# Fitting an antibody to a TfoX N-terminal domain

A surface that mixes acids, arginines and leucines poses an awkward chemical problem. Covering its greasy parts also strips water from nearby charges and backbone groups, which then need new partners. An antibody Fv faced that problem on a TfoX N-terminal domain-containing protein from Acetobacteraceae.

Target sequence: MRQPDRLADLVVELLDPLGPVSARRMFGGVGLFHRGLMFGLIVRDELFLKAGAANLAAFEAAGEAAFSYETRTGTHTLRSYWRCPPDLLDDGETFRDWARKAIEAATEASRAKPKAPRRRATGP

Starting antibody: VH: DVQLVESGGGLVQPGGSRKLSCSASGFTFSSSSMHWVRQAPEKGLEWVAYIGSGGDSKYYADTVKGRFTISRDDPKNTLFLQMTSLRSEDTAMYYCVRIGVTKSGEDVFFWGQGTTLTVSS VL: DIVMTQATSSVPVTPGESVSISCRSSKSLLGYGSYLFLYWFLQRPGQSPQLLIYRGSKRASGVPDRFSGSGSGTAFTLTISRLEAEDVGVYYCMQDLESPVTFGAGTKLELK

Here is the predicted structure of the unmutated complex.
């Protein structure tokens, strides 16, 4: 385990003007939610934001990368979450703009999916 | 205009119970993590308890674990510390603390004036 | 929990001199964006603590420029240049990288 993540508290406070954002501890990290939709992910003290067609180019222009992790079979990449430029945490207005677009990306992804709840894969 | 006002201290016998309150204003309480920090007479600062925004995450110092419970009432902008099985070493000034950040990203710390708990026969 | 150690408990000082106060952490305080989650407070007699330095080296609003912070992932220094009489009190380092927040034991500055 996993120690509480101060970054999650910082992000929730910075995003307060966007309305209710919540952090939920999950296996391996922290999920950031707005109105029930995950738009952010914190893993190993790094922040990743949901990317879709409208905001992906901004991550690429900033030189950031999609979230990836190592398994015994190699490196796996989750292309819907991209690393937030760390410097944005010192620039709350710009950070909120990036977060807003991530929330929009999460909303668009939710509209494209069938609304059938599935149990999360059990982790024990 | 952040204000944090503690209350509920006073004299309590060993083994007794006491509930401290902290009234908050001037910031969005429900989005803030909150802390209790105490200071025994002529001693340093000791963190006591933490509660996250939303109240789902709580942590306690080992010295109080199992005896103290932190809680919050977000509609009333109030933080609580329920203390039981009090000991003389719990005698201290208890501070309500907000550790937060400005909209521009500057870290801020706000401390109440404190409320004194004395545990004595 | 992250242990914060201030090895020196008291330092006698004279106004006008420069003074350095040290703090060590049991774990690196480097977080996201290479920020040091290390903070310095001054508690003057009879008062609540006052934030001086956040994130290792950033001066809090209203804090005079004679206060500066420096350090690496586990070793930190607060420096006061041209010390004023009102700078006496107890200085605490604190980490806020992860809960629980933890403090050093404090270093007291006293006039000689």
């Amino acid at each position: 385990m996993r120690q509480p993540d101060r970054l999650a508290d910082l992000v929730v406070e910075l995003l307060d003007p966007l309305g209710p954002v919540s952090a939920r501890r999950m296996f391996g990290g922290v999920g950031l939610f707005h109105r029930g939709l995950m738009f952010g992910l914190i893993v190993r003290d790094e922040l990743f934001l949901k990317a879709g067609a409208a905001n992906l180019a901004a991550f690429e222009a900033a030189g950031e990368a999609a979230f990836s992790y190592e398994t015994r079979t190699g490196t796996h990449t989750l292309r819907s979450y991209w690393r937030c430029p760390p410097d944005l945490l010192d620039d709350g207005e710009t950070f909120r703009d990036w977060a807003r677009k991530a929330i929009e990306a999460a909303t668009e992804a939710s509209r494209a999916k069938p609304k059938a709840p599935r149990r999360r894969a059990t982790g024990p | 205009d952040v204000q944090l006002v503690e209350s509920g201290g006073g004299l309590v016998q060993p083994g007794g119970s006491r509930k401290l309150s902290c009234s908050a204003s001037g910031f969005t309480f429900s989005s803030s993590s909150m802390h209790w920090v105490r200071q025994a007479p002529e001693k340093g600062l000791e963190w006591v308890a933490y509660i996250g925004s939303g109240g789902d995450s709580k942590y306690y110092a080992d010295t109080v674990k199992g005896r103290f419970t932190i809680s919050r009432d977000d509609p009333k902008n109030t933080l609580f510390l329920q203390m039981t099985s009090l000991r003389s070493e719990d005698t201290a000034m208890y501070y309500c603390v907000r550790i937060g950040v400005t909209k521009s990203g500057e870290d801020v710390f706000f401390w109440g004036q404190g409320t004194t708990l004395t545990v004595s026969s | 929990d992250i242990v914060m150690t201030q090895a020196t408990s008291s330092v006698p000082v004279t106004p006008g001199e420069s003074v350095s106060i040290s703090c060590r952490s049991s774990k690196s305080l480097l977080g996201y964006g290479s920020y040091l989650f290390l903070y310095w407070f001054l508690q003057r007699p009879g008062q609540s603590p006052q934030l001086l330095i956040y994130r290792g080296s950033k001066r809090a609003s209203g804090v005079p420029d004679r206060f500066s912070g420096s350090g690496s992932g586990t070793a930190f220094t607060l420096t006061i240049s041209r010390l004023e009489a009102e700078d006496v009190g107890v200085y605490y380092c604190m980490q806020d990288l992860e809960s629980p927040v933890t403090f050093g034991a404090g270093t007291k500055l006293e006039l000689k």

Every structure and every effect on binding here was computed by a predictive model, and none was measured. A script chose the substitutions and applied them to the incumbent, the best design so far. Antibody residues carry H: or L: for the heavy or light chain, target residues have no prefix, and numbering is sequential along each chain.

## Design 1

Evaluated together, H:S31T, L:G31L, L:Y32F and L:D96P hurt predicted binding badly. In the starting antibody, L:Y32 lay among L7, L47, P86 and L89 and hydrogen-bonded to the backbone of L47 and C84. L:D96 formed a salt bridge with R6, and H:S31 bonded to D16. The variant could not be placed reliably, and no single substitution could be blamed.

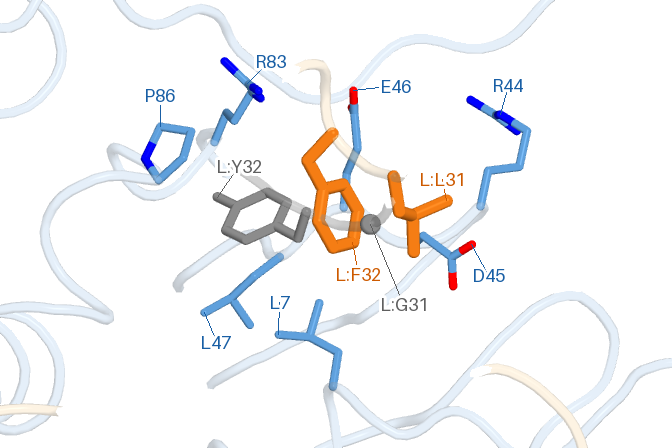
L:Y32F and L:G31L are overlaid on the earlier pose near L7, L47 and P86, with old side chains gray, new ones orange and target residues blue. Throughout, dashed lines are the polar contacts of just the one model drawn; a bond that most other predictions lack is treated as absent in the text.

## Design 2

When L:Y32F, L:G33S, L:D96P and L:S99G were introduced, modelled binding weakened sharply. Again, no trustworthy complex emerged. As in design 1, the tyrosine hydroxyl and the acid facing R6 were gone, making both suspects.

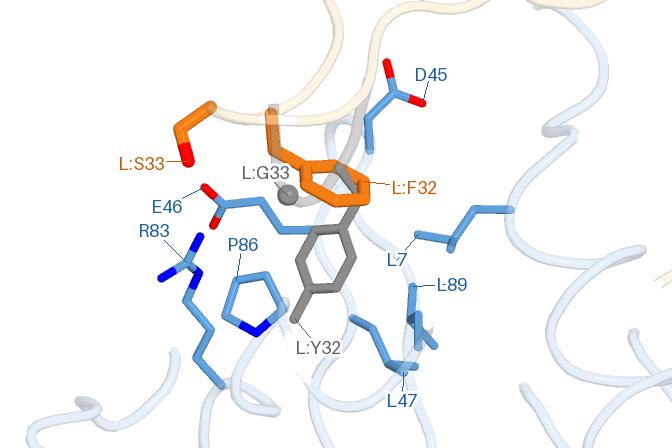
L:Y32F and L:G33S are superimposed on the earlier pose beside L47, P86 and L89.

## Design 3

What L:G31I did to predicted binding was improve it, and this design became the incumbent. Glycine had made no consistent contact, whereas isoleucine rested against D45. Nearby, L:Y32 traded packing against D45 for R83, and L:Y35 gained contact with P86. The added bulk probably helped the loop fit more snugly.

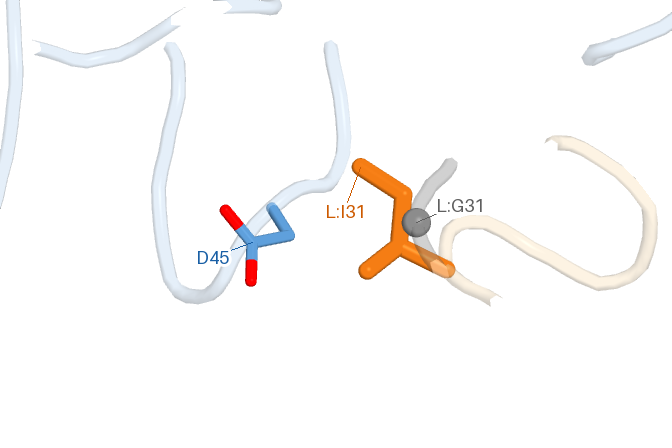
L:G31I is shown beside D45.

## Design 4

L:Y32F alone was flagged for a large predicted loss of affinity. Phenylalanine kept the ring but lacked the hydroxyl that had bonded to the backbone of L47 and C84, and the antibody no longer had a dependable position. That hydroxyl apparently anchored the loop by satisfying polar backbone groups in greasy surroundings. Its removal could have been enough to sink designs 1 and 2.

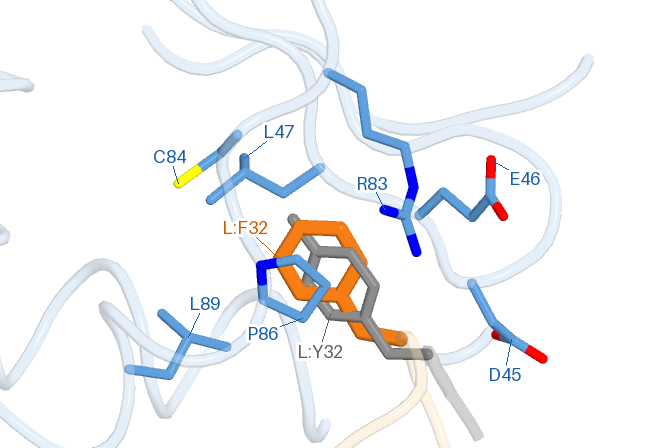
L:Y32F appears among L47, C84, P86 and L89.

## Design 5

Taken together, H:S33A, H:S53Y, H:I99F and L:I31L greatly hurt computed binding. The new aromatics turned glancing contacts into packing, H:Y53 against V12 and H:F99 against E13, while L:L31 leaned on L7 instead of D45. However, H:T28 lost D16, and H:R98 lost its salt bridge to E13. The extra bulk may have displaced more valuable polar contacts.

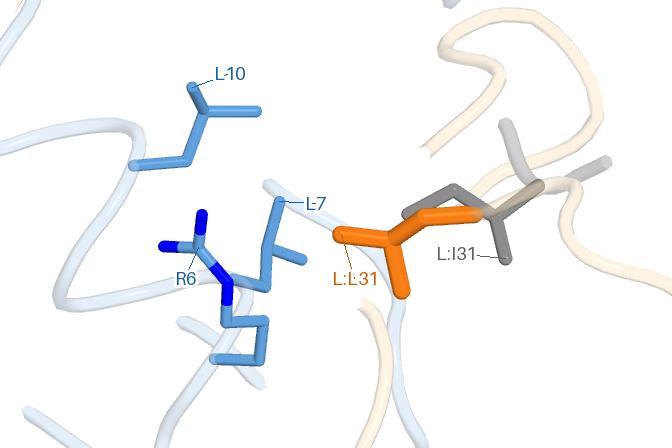
L:I31L is shown near R6, L7 and L10, with the old antibody laid onto the new pose.

## Design 6

When H:S57W, L:G33R, L:Y35I and L:D96G went in, predicted binding improved, and all four were carried forward. H:W57 spread its broad ring over D5, R25 and V30, where serine had lacked a steady contact. L:R33 added a salt bridge to E64 and packed against R83 and P86, despite the like charge of R83.

There were apparent costs too. L:I35 kept contact with P86 but gave up the tyrosine's hydrogen bonds, and L:G96 held R6 through a backbone hydrogen bond instead of a salt bridge. That bridge was evidently dispensable here, though the gain belonged to the whole set.

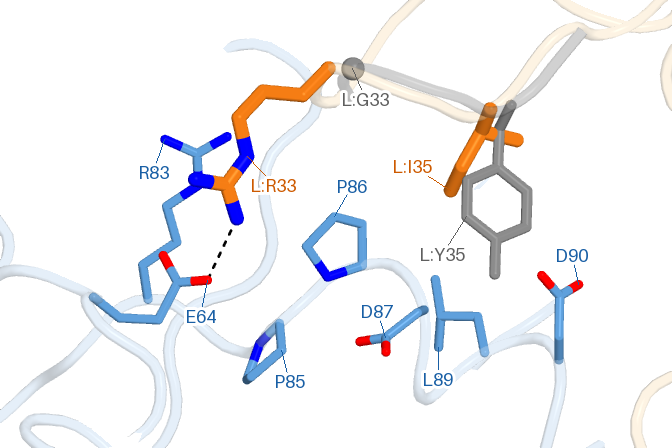
L:Y35I and L:G33R are drawn with E64, R83, P86 and D90.

## Design 7

The effect of L:Y32F with L:R33G was a steep drop in expected binding. The pair removed both the hydroxyl and the charge facing E64, leaving no reliable binding geometry. Given design 4, the result said little about the arginine.

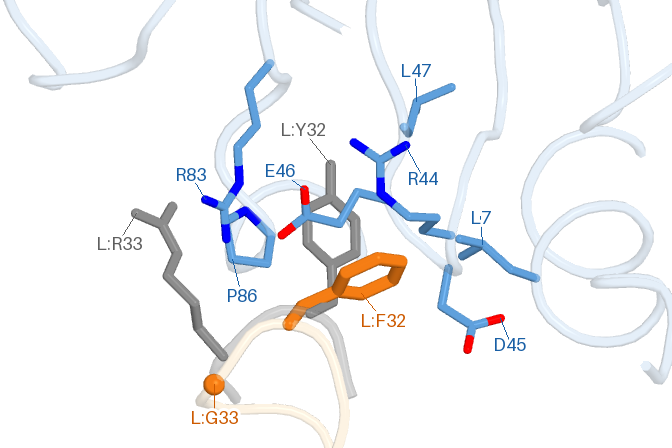
L:Y32F and L:R33G are overlaid on the earlier pose near E46, L47 and R83.

## Design 8

For H:V101T, H:T102A, L:Y32F and L:I35M, the prediction flagged a large affinity loss. H:V101 had nestled against L10, E13 and L14, a largely greasy spot that might suit threonine less well. But the complex was too uncertain to interpret, and the missing tyrosine hydroxyl offered explanation enough.

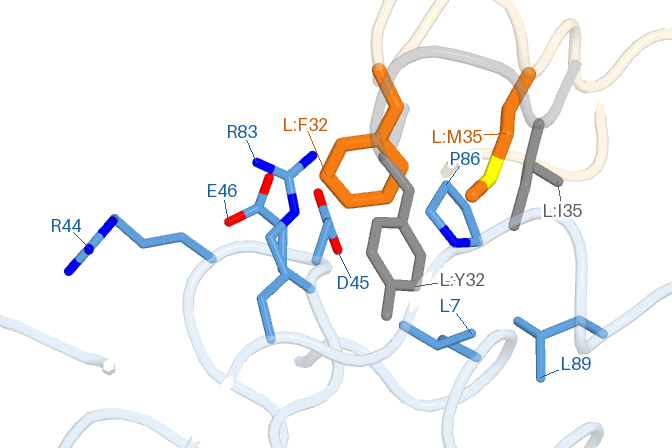
L:Y32F and L:I35M are placed on the earlier pose beside L7, P86 and L89.

## Design 9

Evaluated as a pair, H:T28H and L:L97I neither helped nor hurt predicted binding appreciably, so the incumbent stayed. Histidine reproduced threonine's hydrogen bond and packing with D16, and isoleucine, like leucine, only grazed the target. Elsewhere, a new salt bridge from H:D107 to R6 may have offset one lost between L:E98 and R2.

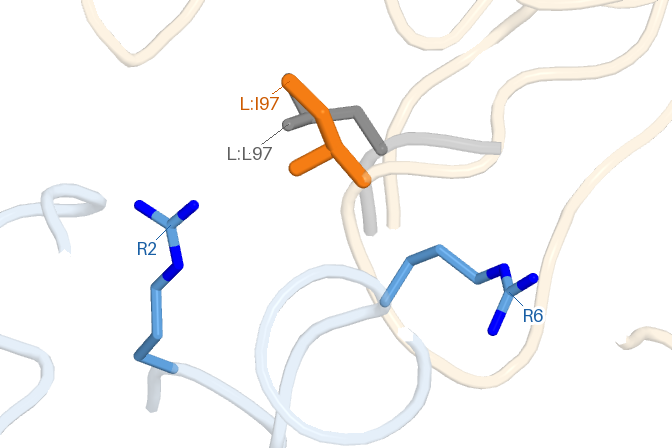
L:L97I is shown with R2 and R6.

## Design 10

With H:S104T and L:I31H introduced, modelled binding became much weaker. H:T104 kept the backbone hydrogen bond to G92, while L:H31 still lay against D45 and even bonded to its backbone. The contacts did not explain the loss.

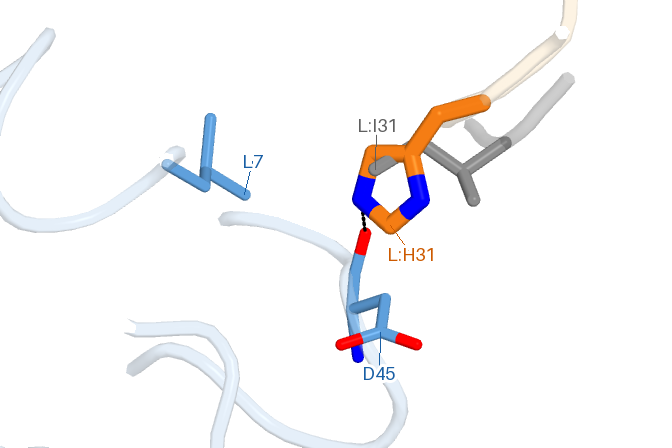
L:I31H appears beside L7 and D45.

## Design 11

H:S33A with L:R33S did essentially nothing to predicted binding, and neither was kept. H:A33 replaced a hydrogen bond to D9 with packing. L:S33 gave up the E64 salt bridge but hydrogen-bonded to R83. Losing an attraction while relieving a repulsion may have been a roughly even trade.

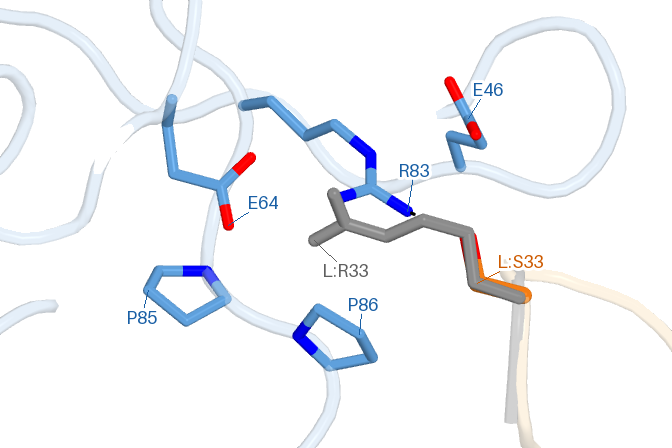
L:R33S is drawn near E64, R83 and P86.

## Design 12

The combination of H:D107R, L:Y32R, L:R55N and L:L97W was flagged for a severe fall in computed affinity. New salt bridges joined H:R107 to D90 and L:R32 to E46, while the bridge from L:R55 to D90 became a hydrogen bond. L:R32 also sat near the positive R83 and lost the tyrosine's backbone bonds and leucine contacts. Charge pairing seemed a poor replacement for that fit, although the other substitutions may have contributed.

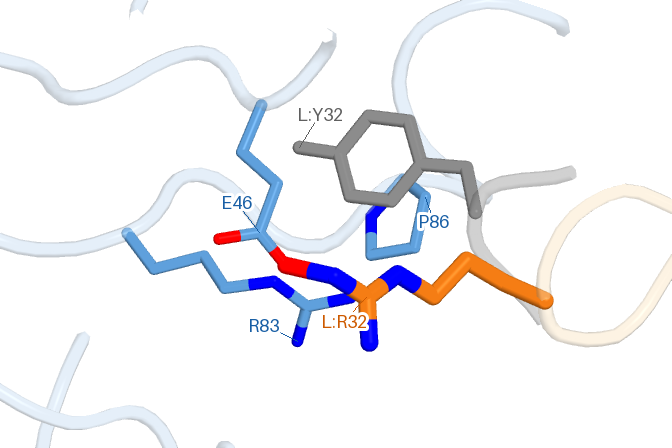
L:Y32R is shown with E46, R83 and P86, with the old antibody superimposed on the new pose.

## Design 13

Tested together, H:S33L and L:Y32F hurt predicted binding greatly. This time phenylalanine could be placed, and it packed much as tyrosine had, but without the bonds to L47 and C84. That again suggested the ring alone was insufficient. Meanwhile, H:L33 swapped a hydrogen bond to D9 for packing, and H:T28 and H:S31 let go of D16.

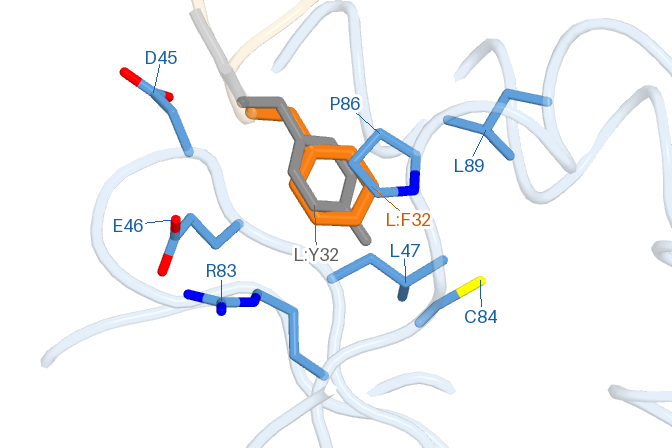
L:Y32F is drawn among L47, R83, C84 and L89.

## Design 14

When H:W57D, L:Y32M, L:S34R and L:I35R were introduced, expected binding weakened. H:D57 paired with R25, L:R34 with D87 and L:R35 with D90, but the tryptophan's packing and the tyrosine's hydrogen bonds disappeared. The loss was milder than in other designs lacking L:Y32, perhaps because methionine kept greasy contacts while L:R33 picked up the C84 backbone.

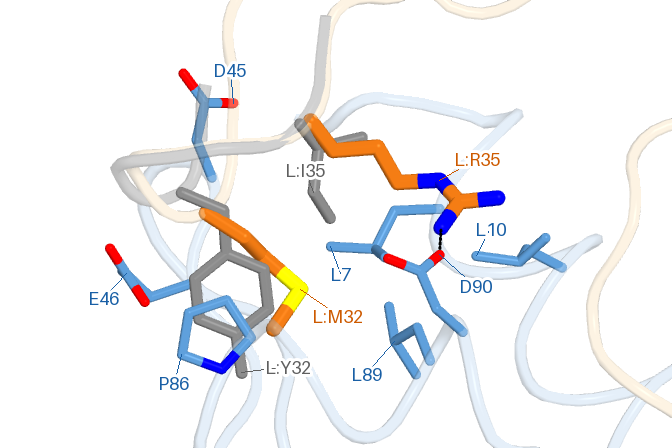
L:Y32M and L:I35R appear with L7, L10, P86 and D90.

## Design 15

What H:D107E and L:P100K did to modelled binding was improve it, and both joined the incumbent. H:D107 had only brushed L10, whereas the longer glutamate formed a salt bridge with R6. L:K100 lay against Q3, where proline had made no steady contact. H:Y59 and L:S99 also gained bonds to the backbone of R2 and P4, respectively, although L:E98 lost R2.

A similar bridge to R6 had appeared in design 9 without net benefit, so the broader grip on the target's N-terminus may have mattered too.

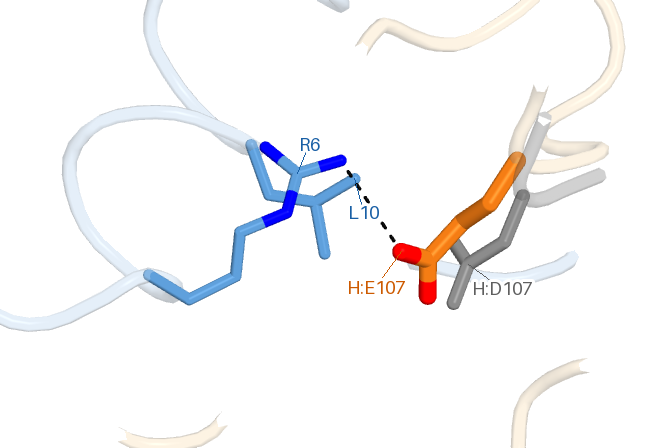
H:D107E is shown beside R6 and L10.

## Design 16

L:K58R registered as about neutral for predicted affinity and was not kept. Arginine formed a salt bridge with D90, which lysine had only skimmed. The loss of the H:Y59 bond to R2 and of L:K100 packing against Q3 possibly cancelled that gain.

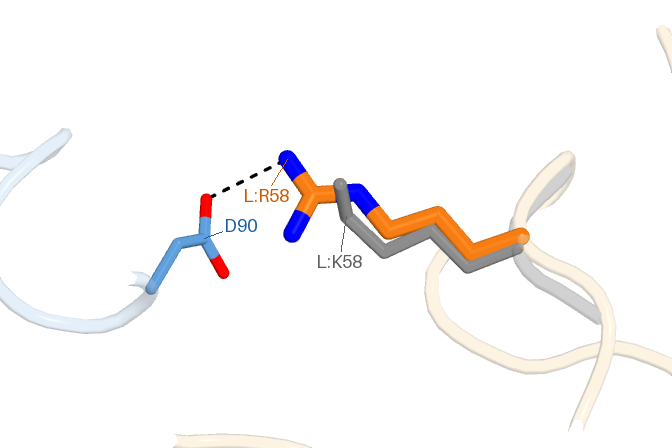
L:K58R is drawn next to D90.

## Design 17

Evaluated alone, H:S104D hurt computed binding. Serine's backbone had bonded to that of G92, whereas aspartate made only faint contact with L89 through G92. Repulsion from D90 and D91 may have shifted the loop, which also lost the H:V101 backbone bond to E13.

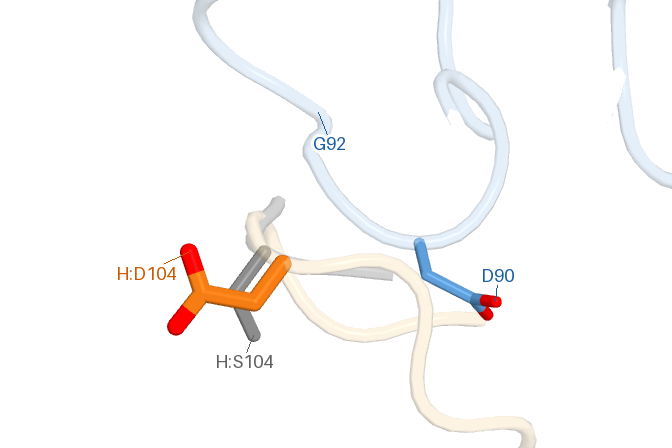
H:S104D appears with D90 and G92.

## The best design

Design 15 finished on top, with far better predicted binding than the starting antibody. It carried H:S57W, H:D107E, L:G31I, L:G33R, L:Y35I, L:D96G and L:P100K.

Final sequence: VH: DVQLVESGGGLVQPGGSRKLSCSASGFTFSSSSMHWVRQAPEKGLEWVAYIGSGGDWKYYADTVKGRFTISRDDPKNTLFLQMTSLRSEDTAMYYCVRIGVTKSGEEVFFWGQGTTLTVSS VL: DIVMTQATSSVPVTPGESVSISCRSSKSLLIYRSILFLYWFLQRPGQSPQLLIYRGSKRASGVPDRFSGSGSGTAFTLTISRLEAEDVGVYYCMQGLESKVTFGAGTKLELK

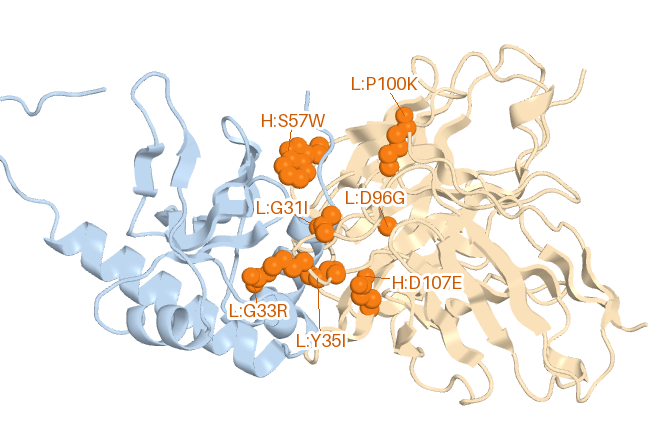
The whole final complex shows the target in pale blue and the antibody in pale orange, with side chains that differ from the start as orange spheres.

## What this target wants from a binder

Above all, the predictions favored tyrosine at L:32, with its ring among L7, L47, P86 and L89 and its hydroxyl bonded to the target's backbone. Next door, isoleucine at L:31 was the only substitution to give a predicted gain on its own.

Along the target's first helix, the favored designs offered hydrogen bonds to D9, E13 and D16 from residues such as H:Y50, H:S32 and H:T28. They also set the positive H:R98 against E13 and the small, greasy H:V101 against L10 and L14. A broad aromatic at H:57, glutamate at H:107 facing R6 and lysine at L:100 beside Q3 extended the interface, though each arrived with other changes. L:33 and L:58 appeared more forgiving.

The predictions argued against removing the L:Y32 hydroxyl, placing an acid at H:104 near D90 and D91, and, less certainly, adding bulk that disturbs the contacts with E13 and D16. Extra salt bridges were no guarantee of better predicted binding when existing packing and backbone hydrogen bonds were lost in exchange.